# A minibinder meets an NB-ARC domain-containing protein

Let's begin with a tryptophan. It lay on a strand of our target, an NB-ARC domain-containing protein from the Rosaceae, offering a broad aromatic ring that could also donate a hydrogen bond.

Here is the target, possibly one domain of the full protein: MASCSKLDTLPHGMNLNSHEKLSIAYCNGLTPILEQGLSSNLTHLTIWKPYNCKPLSHWGLTLNRLTSLKELWLGGVDLRLSSFPPEGEEMLLPKSLIILNISDFPNLRHPSSQGYRFLTSLESLEICDCPKLEYFPEDLALSLTQLRIYDHCPVLRKRYKPGNAKDWAIIAHIPYIDIGDLPLEQ

And here is the 63-residue starting binder: MTLREQIDRLREILAAVPDSGEVVIDTPVEPGHLLIADSTADEVREELRRHIRILQYREAAEQ

Structure prediction before any mutation:
Amino acid sequence: MASCSKLDTLPHGMNLNSHEKLSIAYCNGLTPILEQGLSSNLTHLTIWKPYNCKPLSHWGLTLNRLTSLKELWLGGVDLRLSSFPPEGEEMLLPKSLIILNISDFPNLRHPSSQGYRFLTSLESLEICDCPKLEYFPEDLALSLTQLRIYDHCPVLRKRYKPGNAKDWAIIAHIPYIDIGDLPLEQ
Amino acid sequence: MTLREQIDRLREILAAVPDSGEVVIDTPVEPGHLLIADSTADEVREELRRHIRILQYREAAEQ
Repeated sequence: MASCSKLDTLPHGMNLNSHEKLSIAYCNGLTPILEQGLSSNLTHLTIWKPYNCKPLSHWGLTLNRLTSLKELWLGGVDLRLSSFPPEGEEMLLPKSLIILNISDFPNLRHPSSQGYRFLTSLESLEICDCPKLEYFPEDLALSLTQLRIYDHCPVLRKRYKPGNAKDWAIIAHIPYIDIGDLPLEQ
Repeated sequence: MTLREQIDRLREILAAVPDSGEVVIDTPVEPGHLLIADSTADEVREELRRHIRILQYREAAEQ
């Protein structure tokens, strides 16, 4: 298993501060980078399947400080997590966020009770490969313009389909709803 | 940069991934956007394909 040692030794004069968008996948050195702080200029951040990363409950305000962040993708970052954001971490996500993607949380069962209350700018929620997730954060249904639930989310996909009138009614007013599989790569 | 242009750029990066071994990707997808991945060639390709699929999904939603 390779380590992402380049995050700790980025080329001189070419650091993370010069970029508005950052995508980090399969990297071992993520926790120290988060602790040092990412650039406040970031508008897009993807973190995908980091190795040896601290649980989300230990991230504190590292993401919340990204006051320009518009889009966040968190995939496979906390394999044991059962509620997202973790209970008690209502300030995990920055208020500026417009698009949130959560993916590959194999043990996630519920949205947390208070983790979404400050996301007043959020327009799009995407959930991918969360096989045990039973509900999306339904309080967001009044403000979302897009809801996407795809790939291996069998419990969510069964709950939120037009034939289940009660559950469908919770989300039916969202202008764009896509529940299914992602298109094949072409 | 449009979603289609981003997808095309990622396909170029994907095509450049070696057949096997350990791979470090540290390359701009577009001006101001840095992609970092450091793993086996197969896992790096998996990440690139995942990213492409999600952008394709968003492109379809924009009509």

That tryptophan was the target's Trp48. A script chose changes to the binder, and each candidate was compared with the best design so far, the parent sequence. All structures and verdicts here came from computation, not from measurement.

## 1. Glu22Ala and Leu34Thr

We started with Glu22Ala in the binder's first strand and Leu34Thr in its second. Neither old residue had known partners, because the starting design could not be placed reliably on the target. The binder bearing both was predicted to stick worse than the parent sequence. Its position was uncertain too, so contacts offered no explanation, and the pair was dropped.

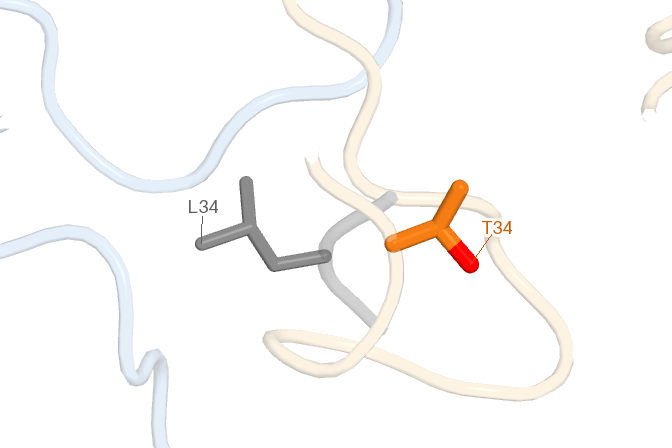
Leu34Thr, with the old binder laid onto the new pose, the old side chain gray and the new orange; no target residue, blue in the close-ups, is near enough to be drawn. Here and below, any dashes link polar atoms that lie close in one sampled model; the discussion ignores those that don't recur across predictions.

## 2. His33Arg

Next, His33Arg put a long, positive side chain on the second strand, where the histidine's partners were unknown. The mutant was expected to bind less avidly than the parent sequence. Again no dependable arrangement emerged to tell us why, and histidine stayed.

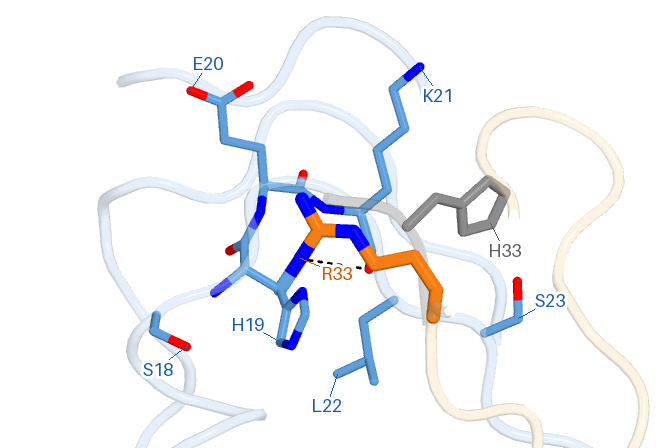
His33Arg with target residues Ser18 through Ser23.

## 3. Glu43Tyr

Glu43Tyr traded an acid in the second helix, also without established contacts, for an aromatic ring. Edited this way, the binder was predicted to bind about as strongly as before. The complex remained unresolved, and the change was not kept.

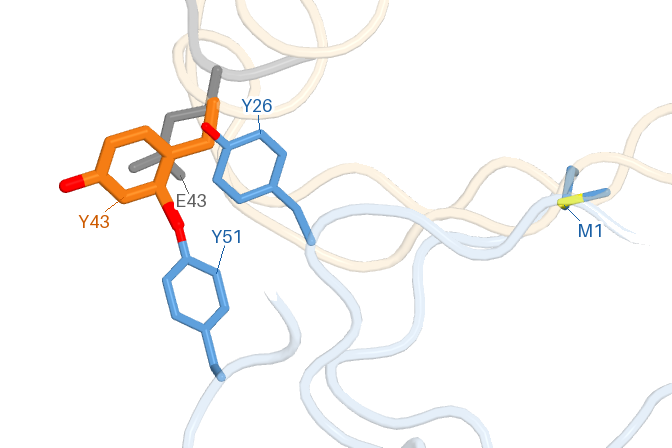
Glu43Tyr with the target's Met1, Tyr26 and Tyr51.

## 4. Arg50Lys

Further along that helix, Arg50Lys swapped one positive residue, still with no assignable partners, for another. On this prediction, the change made binding stronger.

Now we had a credible complex. Lys50 rested against the target's Trp48 and Cys128 and formed salt bridges with its Asp104 and Asp129. Arginine carries the same charge, so the difference was probably shape: lysine could lay its hydrocarbon stem along the ring and fit a compact charged tip among the acids. This became the parent sequence.

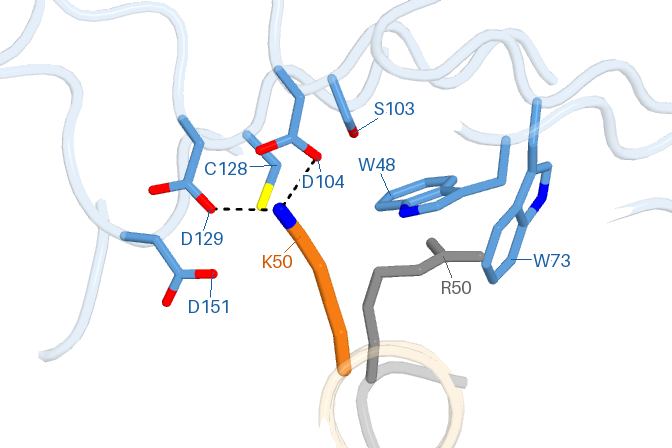
Arg50Lys with target residues including Trp48, Asp104, Cys128 and Asp129.

## 5. Gly32Asp and Glu47Phe

This candidate combined Gly32Asp, in the loop before the second strand, with Glu47Phe in the second helix. The glycine made backbone hydrogen bonds with the target's Glu20 and Lys21. The glutamate lay against the target's Ala25, Tyr26 and Trp48, hydrogen-bonding to the tryptophan. For this variant, the modelled interface bound far better.

Phe47 kept those neighbors without the hydrogen bond, and plausibly suited such an aromatic patch better than a charge did. Asp32 retained the backbone bond to Lys21 but brought its negative charge near Glu20. Elsewhere, the binder's His33 met the target's His44, and its Glu43 gained a backbone hydrogen bond with Tyr26. The phenylalanine is the tempting explanation, but neither change was tested alone. Both were carried forward.

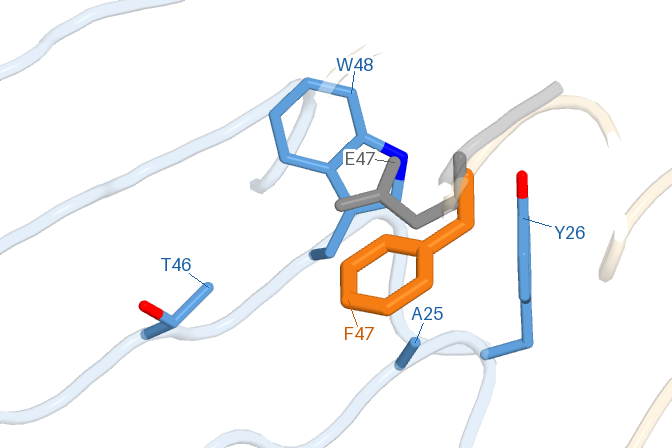
Glu47Phe with the target's Ala25, Tyr26, Thr46 and Trp48.

## 6. Leu34Tyr and Leu55Phe

Leu34Tyr and Leu55Phe each turned a leucine into an aromatic residue. Leu34 touched the target's His19 and Leu22 while its backbone paired with Lys21 and Ser23; Leu55, in the second helix, touched the target's Trp73. The binder bearing these rings was predicted to stick far worse than the parent sequence.

Tyr34 preserved the backbone pairing and the His19 contact, but exchanged Leu22 for the target's Met14. Phe55 found no lasting partner. Either ring may have been too bulky, and new bonds from the binder's Glu46 to the target's Tyr26 and Lys49 evidently did not compensate. Both changes were discarded.

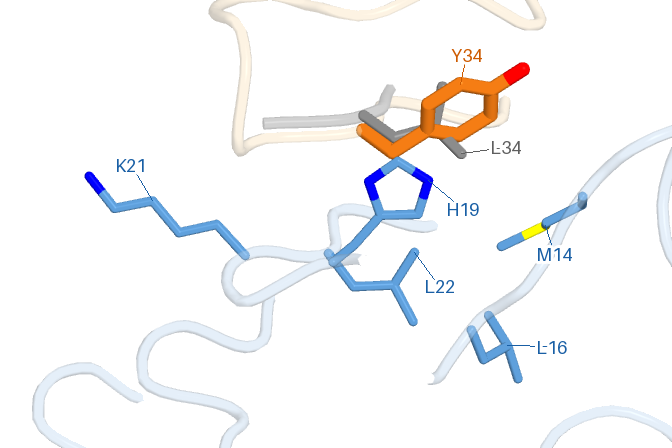
Leu34Tyr with target residues including Met14, His19 and Leu22.

## 7. Leu34Gln

Leu34Gln replaced that same leucine, beside the target's His19 and Leu22, with a flexible polar residue. This mutant was expected to bind more avidly than the parent sequence.

Gln34 kept the backbone pairing and His19 but let go of Leu22. Farther away, the binder's Tyr57 gained packing and a hydrogen bond to the backbone at the target's Leu182, while its Asp38 left the target's Lys6. Perhaps glutamine suited a partly exposed strand edge, though the local contacts did not explain the gain. It joined the parent sequence.

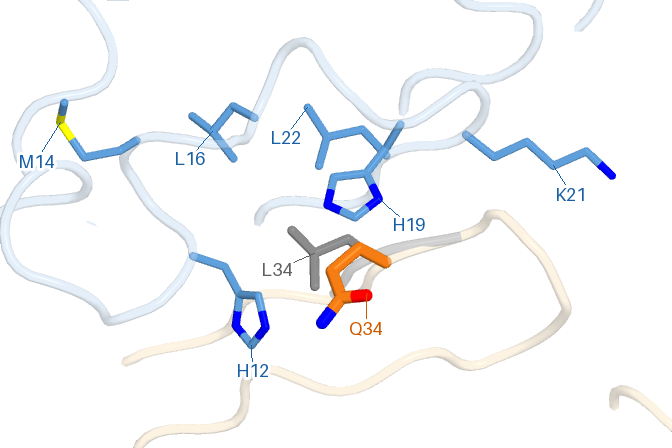
Leu34Gln with target residues including His19, Lys21 and Leu22.

## 8. Val44Asp and Gln56Lys

Val44Asp and Gln56Lys added charges to the second helix. The valine only brushed the target's Tyr26, and the glutamine only grazed its Leu182. With these changes, the binder was predicted to bind much less strongly.

It could no longer be placed with confidence. Aspartate is a poor helix former and might have disturbed the binder's own packing, but we could not separate its effect from the lysine's. Neither was kept.

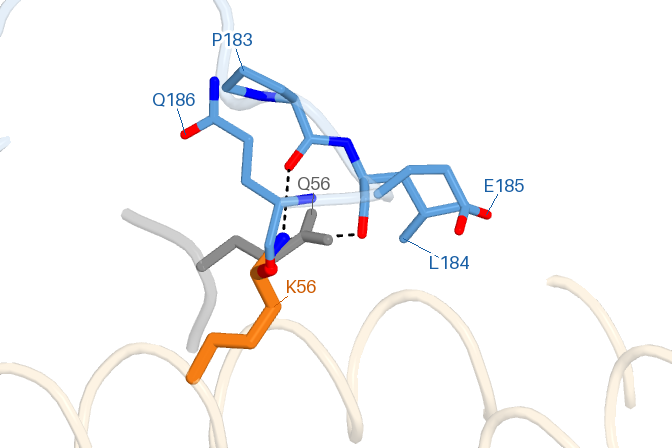
Gln56Lys with the target's Pro183, Leu184, Glu185 and Gln186.

## 9. Gln56His

Gln56His altered only the glutamine that grazed the target's Leu182. On this prediction, it made binding far weaker.

His56 had no persistent partner, and the neighboring Tyr57 lost its hydrogen bond to Leu182, although the binder's Gln34, Glu43 and Glu46 picked up contacts. The helix may have shifted, but the contacts hardly accounted for so large a drop. Glutamine remained.

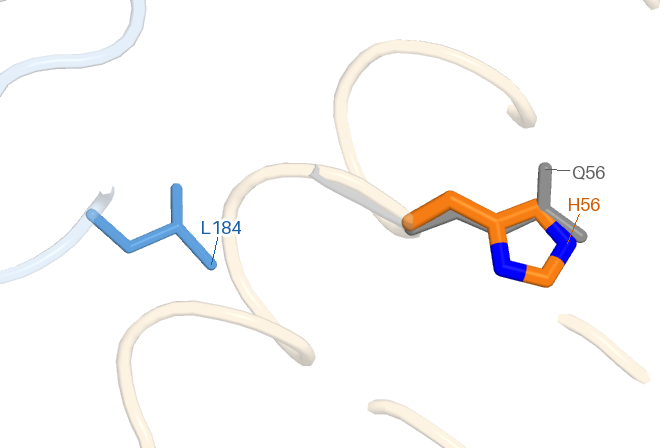
Gln56His with the target's Leu184.

## 10. Gln34Thr and Glu43Lys

Then came Gln34Thr with Glu43Lys. Gln34 touched the target's His19. Glu43 leaned on the target's Tyr26, sharing a backbone hydrogen bond with it, and also hydrogen-bonded to Tyr51. For this variant, the computed interface bound worse.

Thr34 reproduced the glutamine's contacts, including the backbone pairing. Lys43 held on to Tyr26 but lost the Tyr51 bond, and the binder's Tyr57 came away from Leu182. Removing a hydrogen-bond acceptor at 43 could have mattered, although threonine at 34 had also appeared in an earlier unfavorable pair. The parent sequence stood.

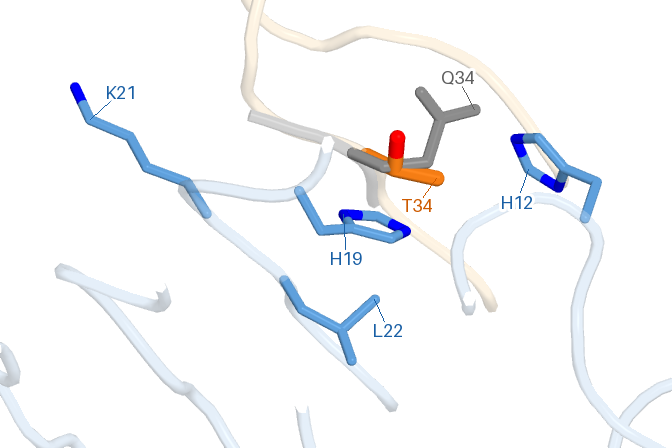
Gln34Thr with the target's His12, His19, Lys21 and Leu22.

## 11. Gln56Arg

Gln56Arg put a long, positive residue where glutamine skimmed the target's Leu182. The mutant was expected to bind less avidly than the parent sequence, and was set aside.

Arg56 made no stable contact, while the binder's Val24 and Gln34 gained packing on the target's Lys6 and Leu22, respectively. Every candidate replacing Gln56 had now fared worse. A neutral, helix-friendly amide may have suited this spot, but the contacts gave no clear reason.

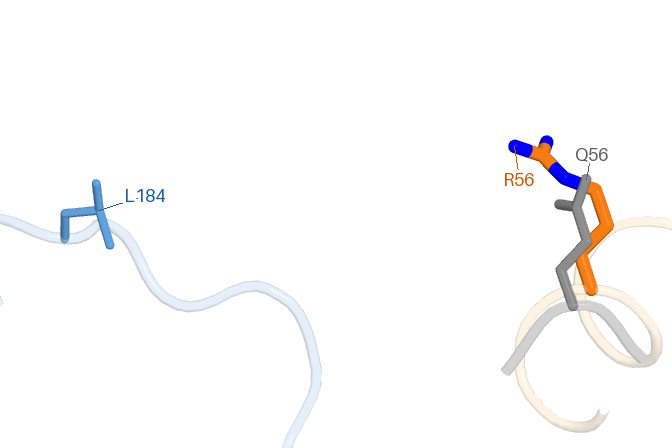
Gln56Arg with the target's Leu184.

## 12. His51Tyr and Ala60Ser

His51Tyr and Ala60Ser both lay in the second helix. The histidine touched the target's Trp48 and Trp73, and the alanine its Leu182. The binder bearing them was predicted to stick about as well as the parent sequence.

Tyr51 of the binder kept only Trp73, and Ser60 had no regular partner. The binder's Tyr57 lost its Leu182 hydrogen bond, while its Glu46 gained one to Tyr26. Either these differences mattered little or they cancelled. The pair was not adopted.

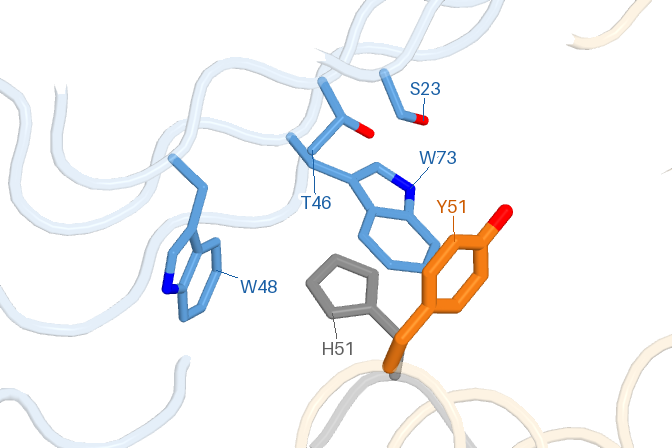
His51Tyr with the target's Ser23, Thr46, Trp48 and Trp73.

## 13. Asp26Leu

In the first strand, Asp26Leu replaced an aspartate that nestled against the target's His12 and hydrogen-bonded to both its side chain and backbone. So edited, the binder was predicted to bind less strongly.

Leu26 touched the target's Met14 instead, and the bond from the binder's Tyr57 to Leu182 disappeared. A leucine side chain cannot hydrogen-bond, and its greasy contact probably repaid too little. Aspartate stayed.

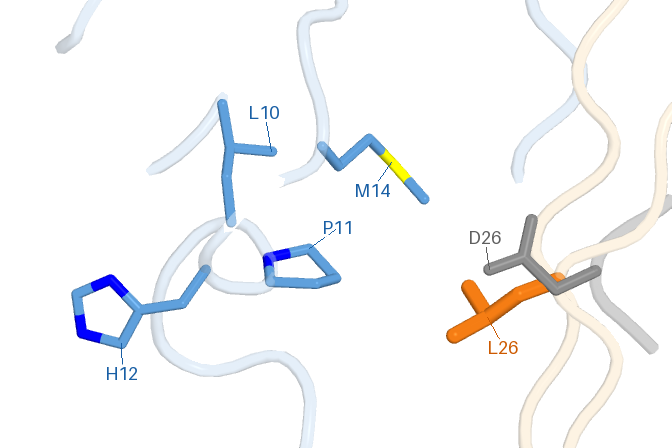
Asp26Leu with the target's Leu10, Pro11, His12 and Met14.

## 14. His33Tyr and Arg58Lys

His33Tyr came with Arg58Lys. His33 sat against the target's Lys21, Leu22 and His44 and hydrogen-bonded to Ser23. Arg58, in the second helix, lay on the target's Trp73 and bridged to Glu71 and Glu126. On this prediction, the pair made binding weaker.

Tyr33 kept the histidine's partners and added a hydrogen bond to His44. Lys58 retained Glu126 but gave up Glu71 and Trp73, moving against the target's Arg148 and Tyr150. The binder's Ala61 also left the target's Tyr176, and Tyr57 lost its Leu182 bond. Arginine's broad, flat tip may have been needed to span the acids, though the tyrosine could share the blame. Both changes were dropped.

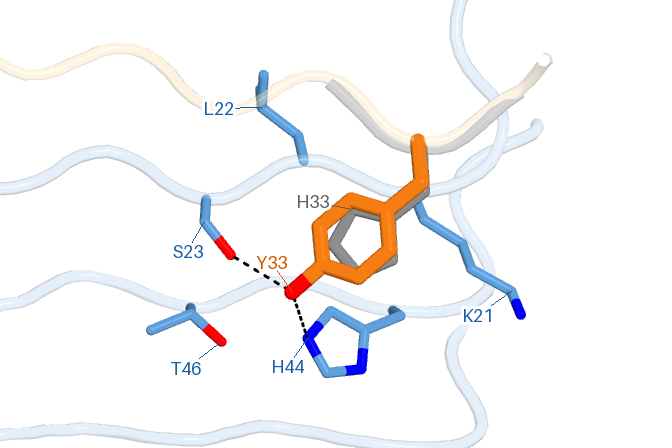
His33Tyr with target residues including Lys21, Ser23 and His44.

## 15. Pro28Leu and Ser39Gly

Pro28Leu changed a first-strand proline with no consistent target contact. Ser39Gly changed a second-strand serine that touched the target's Tyr26 and hydrogen-bonded to its Tyr51. For this variant, the modelled interface bound better.

Leu28 reached the target's His19, while Gly39 only skimmed the two tyrosines. The binder's Gln34, Asp38 and Glu43 gained packing against the target's Leu22, Cys27 and Tyr51, respectively. Leucine may have added useful surface, or glycine may have let its neighbors settle closer. Tyr57's hydrogen bond to Leu182 vanished here too, so it was apparently dispensable. Both changes were kept.

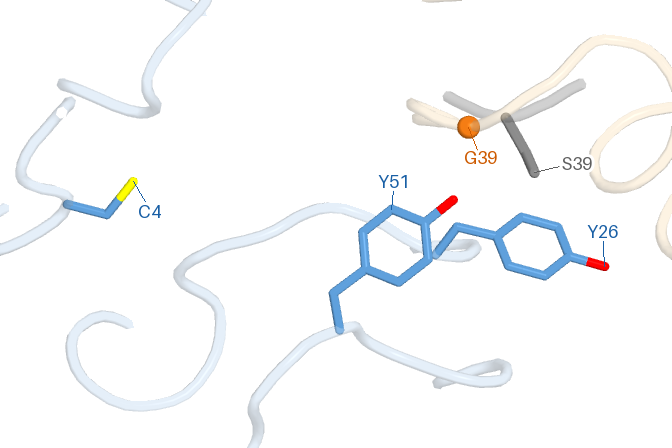
Ser39Gly with the target's Cys4, Tyr26 and Tyr51.

## What the predictions favored

That last candidate was the best overall, with a confident modelled interface and far better predicted binding than the start. It carried Pro28Leu, Gly32Asp, Leu34Gln, Ser39Gly, Glu47Phe and Arg50Lys.

Here is its sequence: MTLREQIDRLREILAAVPDSGEVVIDTLVEPDHQLIADGTADEVREFLRKHIRILQYREAAEQ

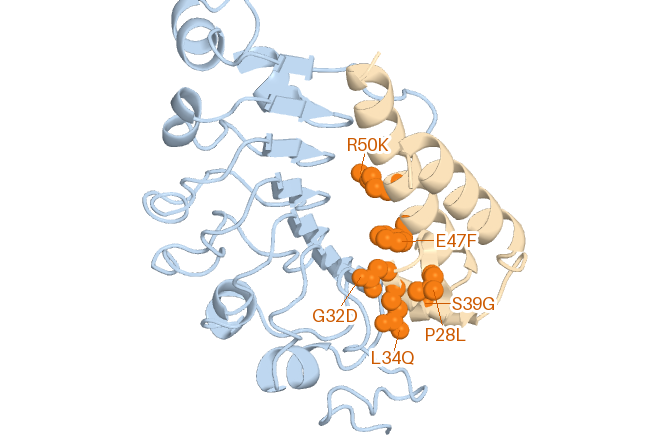
The final complex, with the target pale blue, the binder pale orange and side chains that differ from the start as orange spheres.

So what did this target want? The predictions favored a strand and a helix working together. Binder positions 32, 34, 36 and 38 paired through the backbone with the target's stretch from Lys21 to Cys27. Glutamine was preferred to leucine at 34, leucine at 28 covered the target's His19, and histidine at 33 bonded to its Ser23.

On the helix, they favored lysine at 50, lying on the target's Trp48 and reaching Asp104, Asp129 and Asp151. With less certainty, since these were changed only in pairs once a complex had formed, they favored phenylalanine at 47 against the target's Tyr26 and Trp48, an acceptor such as glutamate at 43 for its Tyr51, and arginine at 58 for its Glu71, Glu126 and Trp73.

They argued against replacing the binder's Asp26 with leucine or its Gln56 with histidine or arginine, and against adding aromatic bulk at 34 and 55 together. Above all, they did not treat lysine and arginine as interchangeable: each acidic patch seemed to call for a shape as well as a charge.